The starting design is a nanobody modelled against L-rhamnose 1-epimerase. All structures and outcomes described here are a structural model's predictions, plausible but untested by experiment.

Target: MRRVAQVIGLRPGKAAEYRELHRAVPGPVLDRLRRSHIANYSIHLLGDRLFSYFEYHGEDLAADLALMADDPATQEWWRLTAPCQRPVDEAGPGAWWASGEQVFLME

Starting binder: EVQLVESGGGLVQPGGSLRLSCAASGFTMEFYLMSWVRQAPGKGLEWVATIDNFGDRIDYVDSVQGRFTISRDNAKKSLYLQMNSLRAEDTAVYYCARGFPMFATDPLDFDKRGQGTLVTVSS

Backbone model:
């Protein structure tokens, strides 16, 4: 199991829209996440940044992400959420979400 | 089957220009970060440029900044690299590479790469 923590920025004026979108995430989007072995997925908004956390229980994360990227419901969903987001400076070249290093864990 | 096929390489003089193309198939390109990486003779892979899903964020390695332009056409499933003011040190096999927005933490972190196209910059 992998614990993934990430951060991304919000584009100016998009926080309210981002909140509204997430009031009722479509069931097929949630189903695709479950089928890709993603659990305990949360997104926290603070200021102009989004902090995500999820646990991955699969065996091939790249393959499970490819299944998400090819899923029509997830594609429609990302067309709504991605325009609200803006990568932070800490993201490496070509990264959308910036990944955090785990420095502490208490189970 | 996921395929990435590069083209447009060749022999060019210093200061010249080339335009590389990458034809993508077997996946929905719109939802992937796309990169160009290169391998000079006898050296390891070097990241060159990345373009995000929608073309909003673009990053280049410092040595090509201002000379190279990455672009994409998701409807044509194509990725491009316009290379201007070419130098001898740009000589390499250039590869089209696919990555994921949610996972990539390293510019060389990609799950698929093409066979490459050779660019030779020589007098």
């Amino acid at each position: 199991m992998r614990r993934v923590a990430q951060v991304i920025g919000l584009r100016p004026g998009k926080a309210a829209e981002y909140r509204e979108l997430h009031r009722a995430v479509p069931g097929p989007v949630l189903d695709r996440l479950r089928r890709s072995h993603i659990a305990n997925y949360s997104i926290h908004l603070l200021g102009d940044r989004l902090f995500s956390y999820f646990e991955y229980h699969g065996e091939d994360l790249a393959a499970d992400l490819a299944l998400m990227a090819d899923d029509p419901a997830t594609q429609e969903w990302w067309r709504l959420t991605a325009p609200c987001q803006r990568p932070v400076d800490e993201a490496g070249p070509g990264a959308w979400w910036a990944s955090g290093e785990q420095v502490f864990l208490m189970e | 089957e996921v395929q990435l096929v590069e083209s447009g390489g060749g022999l060019v003089q210093p200061g010249g220009s080339l335009r590389l193309s990458c034809a993508a198939s077997g996946f929905t390109m719109e939802f992937y970060l796309m990169s160009w990486v290169r391998q000079a003779p006898g050296k390891g892979l070097e990241w060159v440029a990345t373009i995000d899903n929608f073309g909003d964020r673009i990053d280049y390695v410092d040595s090509v900044q201002g000379r190279f332009t990455i672009s994409r056409d998701n409807a044509k499933k194509s990725l491009y690299l316009q290379m201007n003011s070419l130098r001898a040190e740009d000589t390499a096999v250039y590869y089209c590479a696919r990555g994921f927005p949610m996972f990539a933490t390293d510019p060389l972190d990609f799950d698929k790469r093409g066979q490459g196209t050779l660019v030779t910059v020589s007098s």

Numbering is sequential along each chain. The binder's CDR1 lies against a target helix: T28 hydrogen-bonds to its Q75, E30 forms a salt bridge with its R79, and F31 covers both and neighbouring W78. In CDR2, D52 rests on target W96 and D56 pairs with target R11. In CDR3, F100, M102 and F103 meet target A62, W78 and L65, respectively.

## Mutant 1: F103->E

Against the target, the F103->E mutant is predicted to perform far worse than the starting design. The phenyl ring rests on target L65, and a carboxylate probably suits that nonpolar surface poorly, though the mutant cannot be placed reliably.

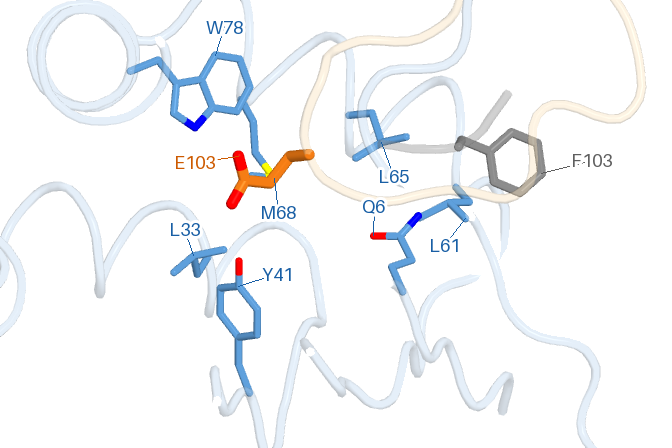
F103->E laid onto the earlier pose, with the old side chain gray, the new one orange and target residues, including L61, L65 and M68, blue. Each close-up shows one of several predicted models, with close polar atoms joined by dashes; a bond that most other predictions lack is treated as absent in the text.

## Mutant 2: F31->K/T50->Y

F31->K/T50->Y gives a much worse predicted binder, with an uncertain pose. Lysine replaces the ring covering target Q75, W78 and R79, while tyrosine adds bulk where threonine only grazes target G94. Either could be responsible.

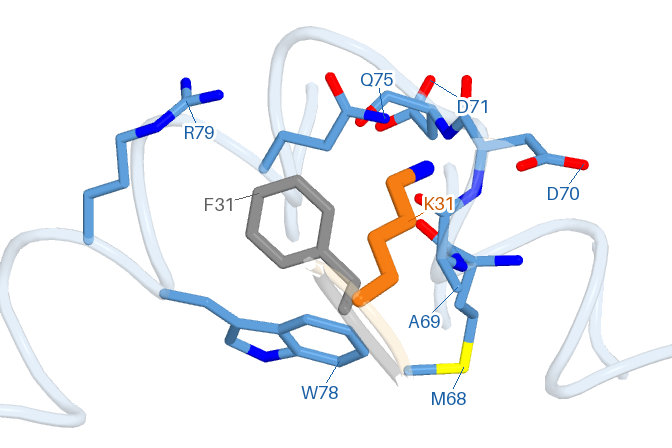
F31->K laid onto the earlier pose, near target Q75, W78 and R79.

## Mutant 3: T28->N/R98->M

With T28->N/R98->M, the binder is expected to grip less well. Binder position 28 trades its hydrogen bond to target Q75 for a faint touch on R79, while position 98 has no stable target contact in either form. Elsewhere, binder R57 gains a hydrogen bond to the target's P87 backbone and binder F100 leaves target A62. The substitutions' effects cannot be separated.

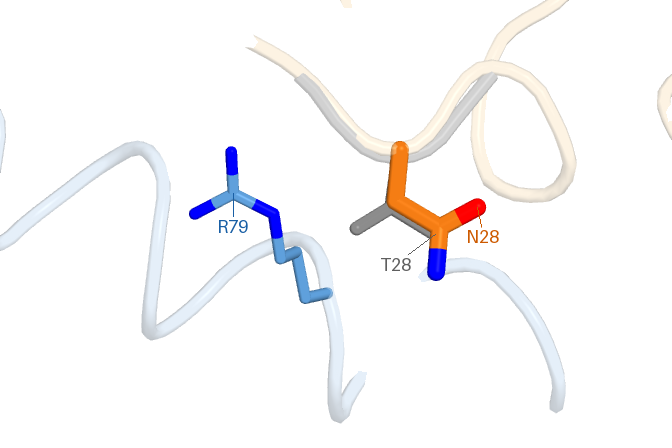
T28->N near target R79, with the old binder laid onto the new pose.

## Mutant 4: L33->I/M102->F

According to the model, L33->I/M102->F increases binding, and this mutant becomes the current lead. Binder I33 keeps target G94 and A95 and adds W96; binder F102 keeps target W78 and adds A82 and W96. Broader nonpolar contact may explain the gain, though this mutant isolates neither substitution.

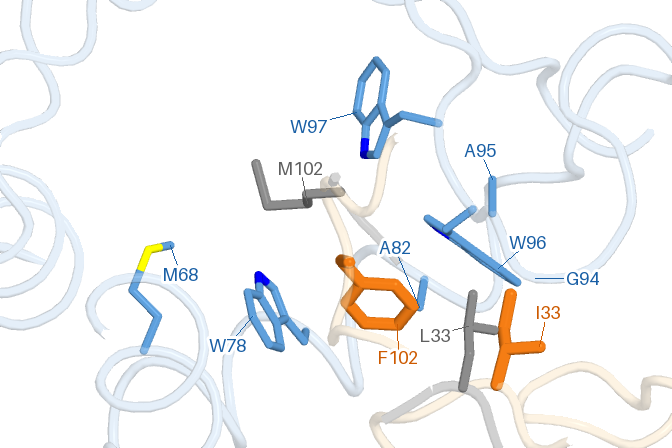
L33->I/M102->F among target W78, A82, G94, A95 and W96.

## Mutant 5: T28->Y

T28->Y probably impairs binding severely. The small threonine hydrogen-bonds to target Q75, and a large ring may not fit there, but no dependable pose emerges to check this.

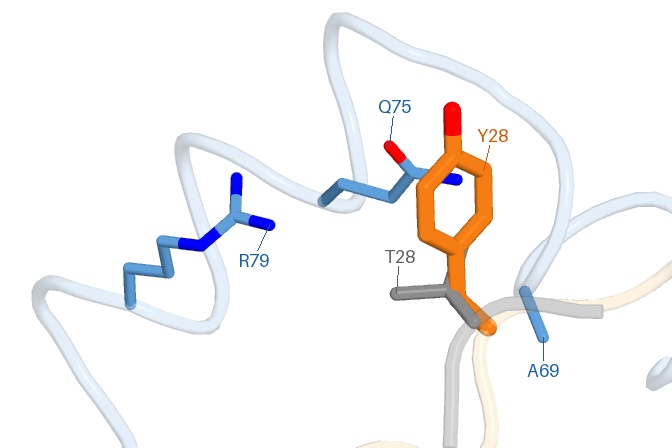
T28->Y near target A69, Q75 and R79.

## Mutant 6: F103->Y

The F103->Y mutant is predicted to perform worse than the current lead. Firm contact with target Q6 and L65 fades to glancing contact with those residues, W97 and S99. The added hydroxyl may keep the ring from seating closely.

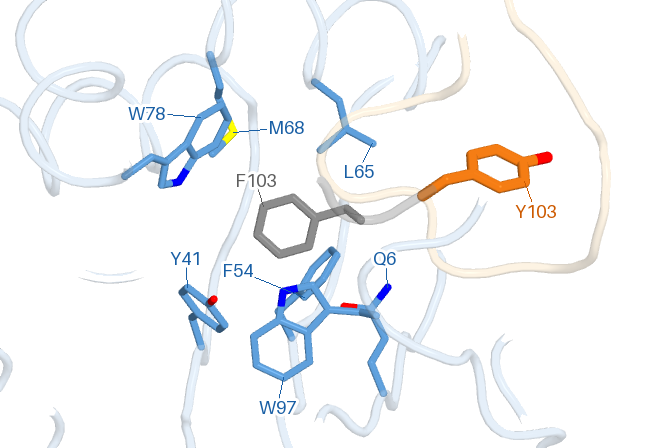
F103->Y near target Q6, L65 and W97.

## Mutant 7: E30->A

E30->A yields a far weaker binder in the model, which cannot place it with confidence. Alanine has neither the charge nor the reach with which glutamate engages target R79, suggesting that this salt bridge matters.

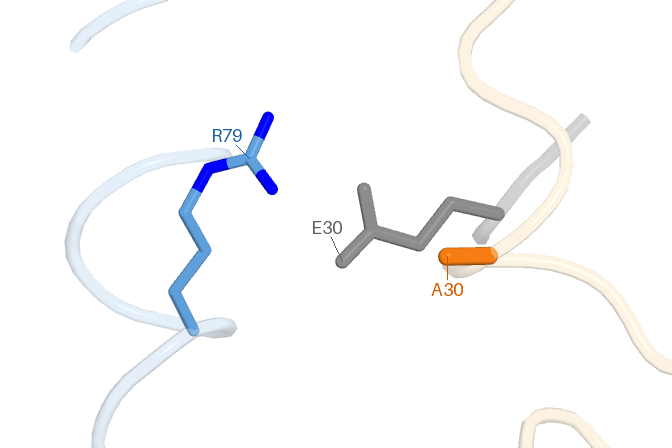
E30->A beside target R79.

## Mutant 8: F102->V

With F102->V, the computed grip is weaker. The shorter valine still meets target W78 and W96 but loses A82, and binder D59 and P107 leave target P93. New contacts, including a hydrogen bond from the binder's A104 backbone to target Q6, apparently fail to make up for the missing ring.

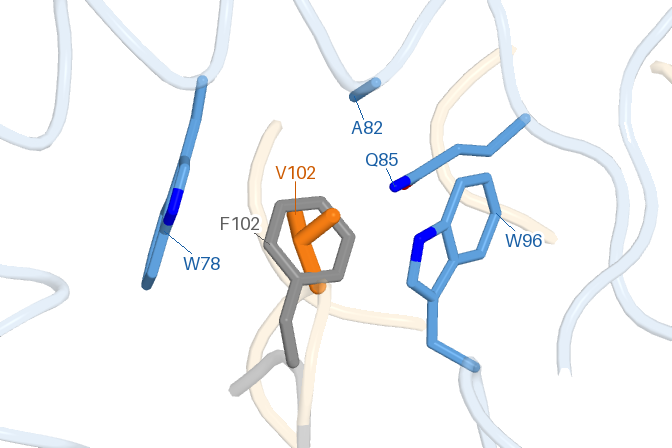
F102->V near target W78, A82 and W96.

## Mutant 9: F103->N

The model indicates that F103->N sharply decreases binding. Where phenylalanine presses against target Q6 and L65, asparagine only skims them and their neighbours. Together with the glutamate and tyrosine results, this suggests that the spot disfavors added polarity.

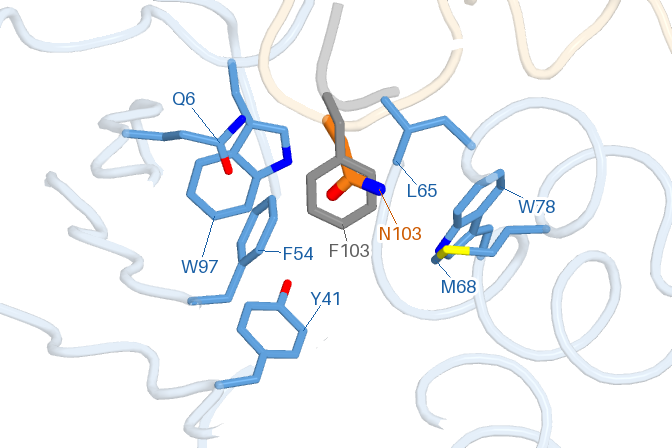
F103->N among target Q6, Y41, L65 and M68.

## Mutant 10: Y32->Q/R57->H

Y32->Q/R57->H likely weakens binding greatly. It removes both the ring lying on target A69 and the long side chain that hydrogen-bonds to the target's V88 backbone. The resulting pose is unreliable, and neither loss can be singled out.

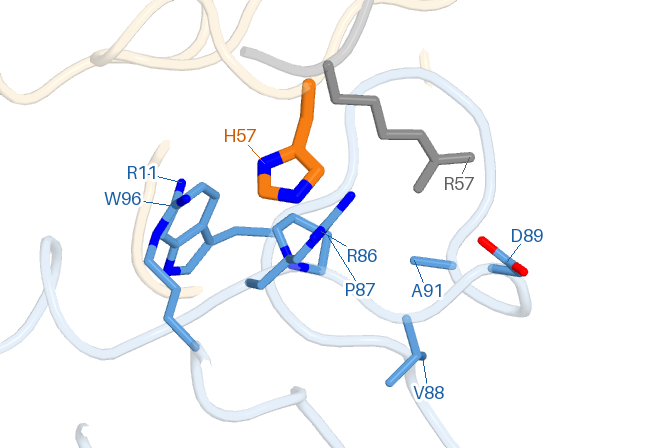
R57->H near target P87, V88 and A91.

## Mutant 11: T50->L

The T50->L mutant is expected to fare worse than the current lead. Both side chains sit against target P93, so the contacts do not explain the difference.

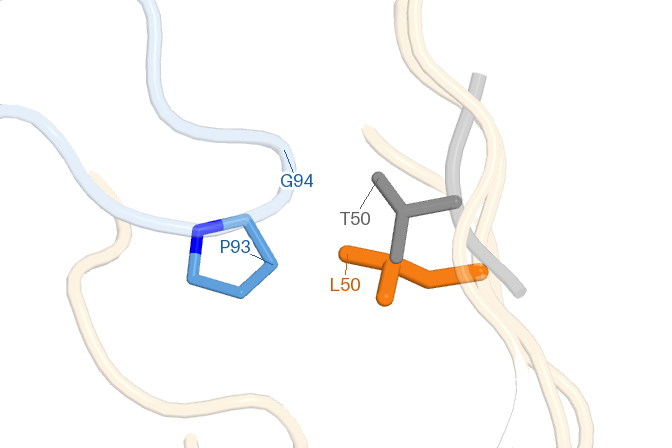
T50->L beside target P93 and G94.

## Mutant 12: P101->I

P101->I makes a better predicted binder and is carried forward. Proline touches target L65, A69 and W78, whereas isoleucine lies against target W78 and W96. Binder Y32 gains a hydrogen bond to target D70, and binder R57 one to the target's A91 backbone. Binder T28 loses its hydrogen bond, while binder T50 and F102 leave target P93 and W96, respectively. Removing proline's backbone constraint may let CDR3 settle differently.

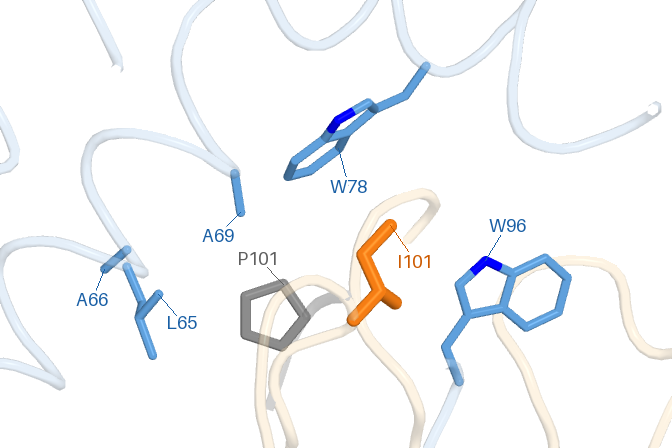
P101->I among target L65, A69, W78 and W96.

## Mutant 13: Y32->W

With Y32->W, the modelled grip is about the same, and the current lead keeps tyrosine. Tryptophan retains target A69 and adds A66 but gives up the hydrogen bond to D70, plausibly an even trade.

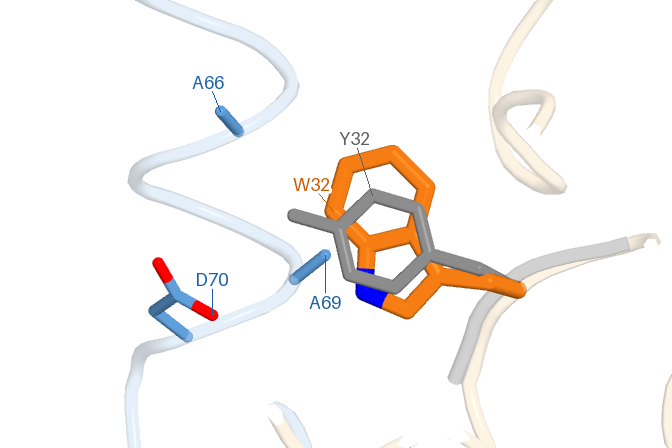
Y32->W near target A66, A69 and D70.

## Mutant 14: F102->M

According to the model, F102->M greatly decreases binding. In the current lead, F102 occupies a pocket formed by target L33, I38, Y41, F54, L65, M68 and W78, and its backbone hydrogen-bonds to target Q6. Methionine keeps only target W78, and binder Y32 loses its bond to target D70, although binder T28 regains its own to target Q75. A rigid ring probably fills this pocket better than a flexible chain.

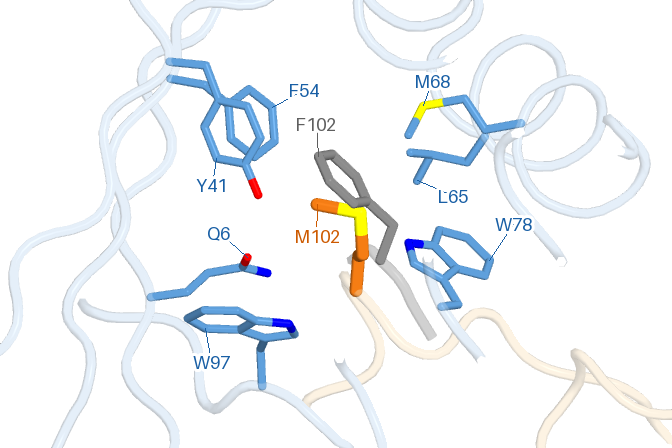
F102->M among target Q6, Y41, F54, M68 and W78.

## Mutant 15: E30->R

E30->R probably impairs binding badly. Arginine still touches target R79, but the salt bridge gives way to neighbouring positive charges. As with alanine, the likely problem is the missing negative charge, here with repulsion added.

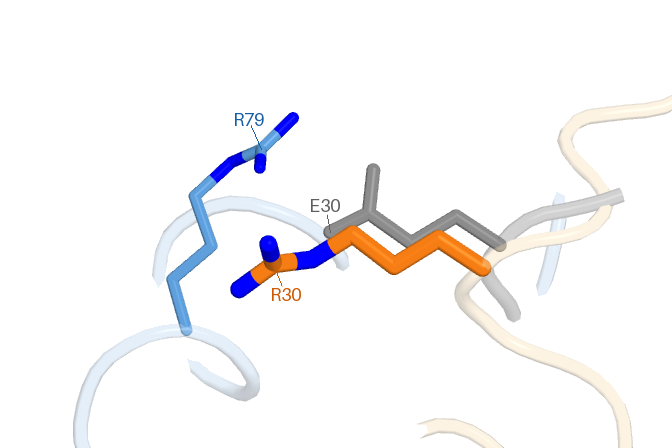
E30->R beside target R79.

## Mutant 16: F102->M/F103->Y

The F102->M/F103->Y mutant is computed to perform far worse than the current lead. This time methionine retains the pocket contacts and backbone hydrogen bond. Tyrosine keeps target V4, L61 and L65 and hydrogen-bonds to R2, which phenylalanine leans on. The binder's I101 backbone gains a bond to target W97, but binder Y32 loses target D70 and binder I33 loses target G94 and A95. These contacts poorly explain so large a drop, though F102->M is already very costly alone.

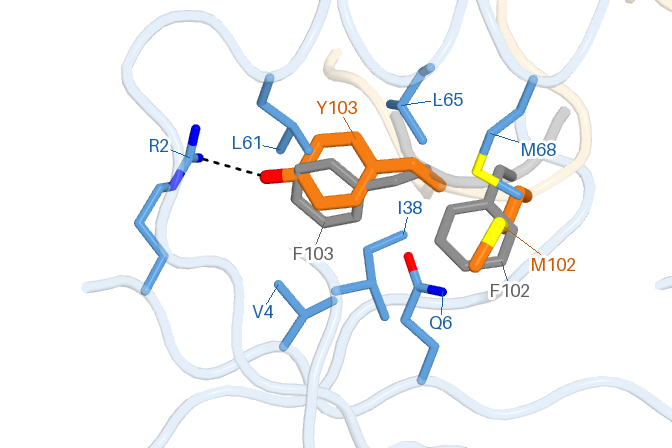
F102->M/F103->Y among target R2, V4, Q6, L61 and L65.

## Mutant 17: F102->H

F102->H produces a much poorer predicted binder, with no trustworthy placement. Histidine is aromatic but smaller and more polar than phenylalanine, so it presumably matches the largely hydrophobic pocket less well.

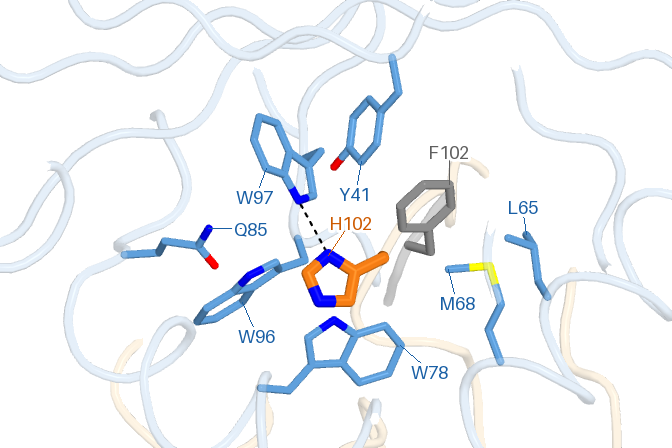
F102->H near target Y41, L65, M68 and W78.

## Mutant 18: N53->L

With N53->L, the binder is predicted to grip better and becomes the current lead. Asparagine only brushes target W96, while leucine settles against it, likely a better partner for the indole ring. Binder T28 and T50 gain contact with target Q75 and P93, respectively, while packing by binder R57, D59 and F103 loosens.

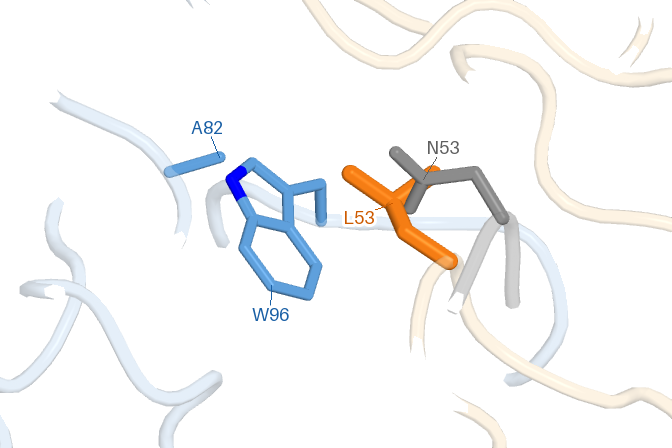
N53->L near target A82 and W96.

## The resulting design

The best design overall is mutant 18, which carries L33->I/N53->L/P101->I/M102->F. It is predicted to bind far better than the start, through a confidently modelled interface.

Final binder: EVQLVESGGGLVQPGGSLRLSCAASGFTMEFYIMSWVRQAPGKGLEWVATIDLFGDRIDYVDSVQGRFTISRDNAKKSLYLQMNSLRAEDTAVYYCARGFIFFATDPLDFDKRGQGTLVTVSS

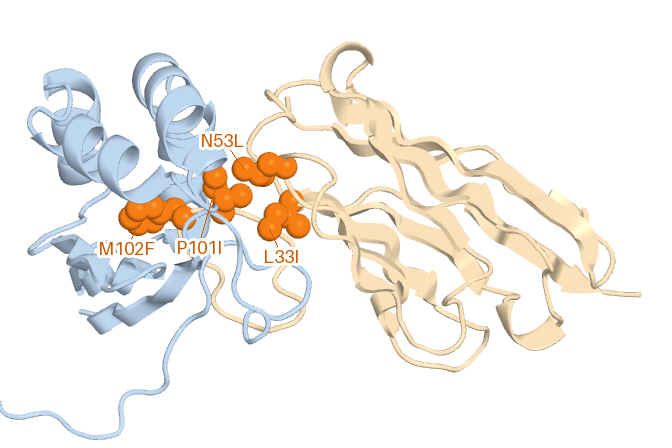
The whole final complex, with the target pale blue, the binder pale orange and side chains that differ from the start as orange spheres.

## What the target wants

The predictions favor a hydrophobic CDR3. Phenylalanine at binder position 102 fills the pocket around target Y41, F54 and M68, and outperforms valine, methionine and histidine. Phenylalanine at 103 covers target R2, V4, F54 and L61, and every more polar replacement tried does worse. Branched nonpolar side chains are favored around target W96: isoleucine at binder position 101, leucine at 53 and possibly isoleucine at 33, which is never tested alone.

Around this core, the predictions favor glutamate at binder position 30, opposite target R79, and accept tyrosine or tryptophan at 32. Binder F31 and R57 appear worth keeping, though each changes only alongside another substitution, and the salt bridge from binder D56 to target R11 is untested. The model argues against removing or reversing the charge at binder position 30, shrinking the ring at 102, adding polarity at 102 or 103, and enlarging the threonines at 28 and 50.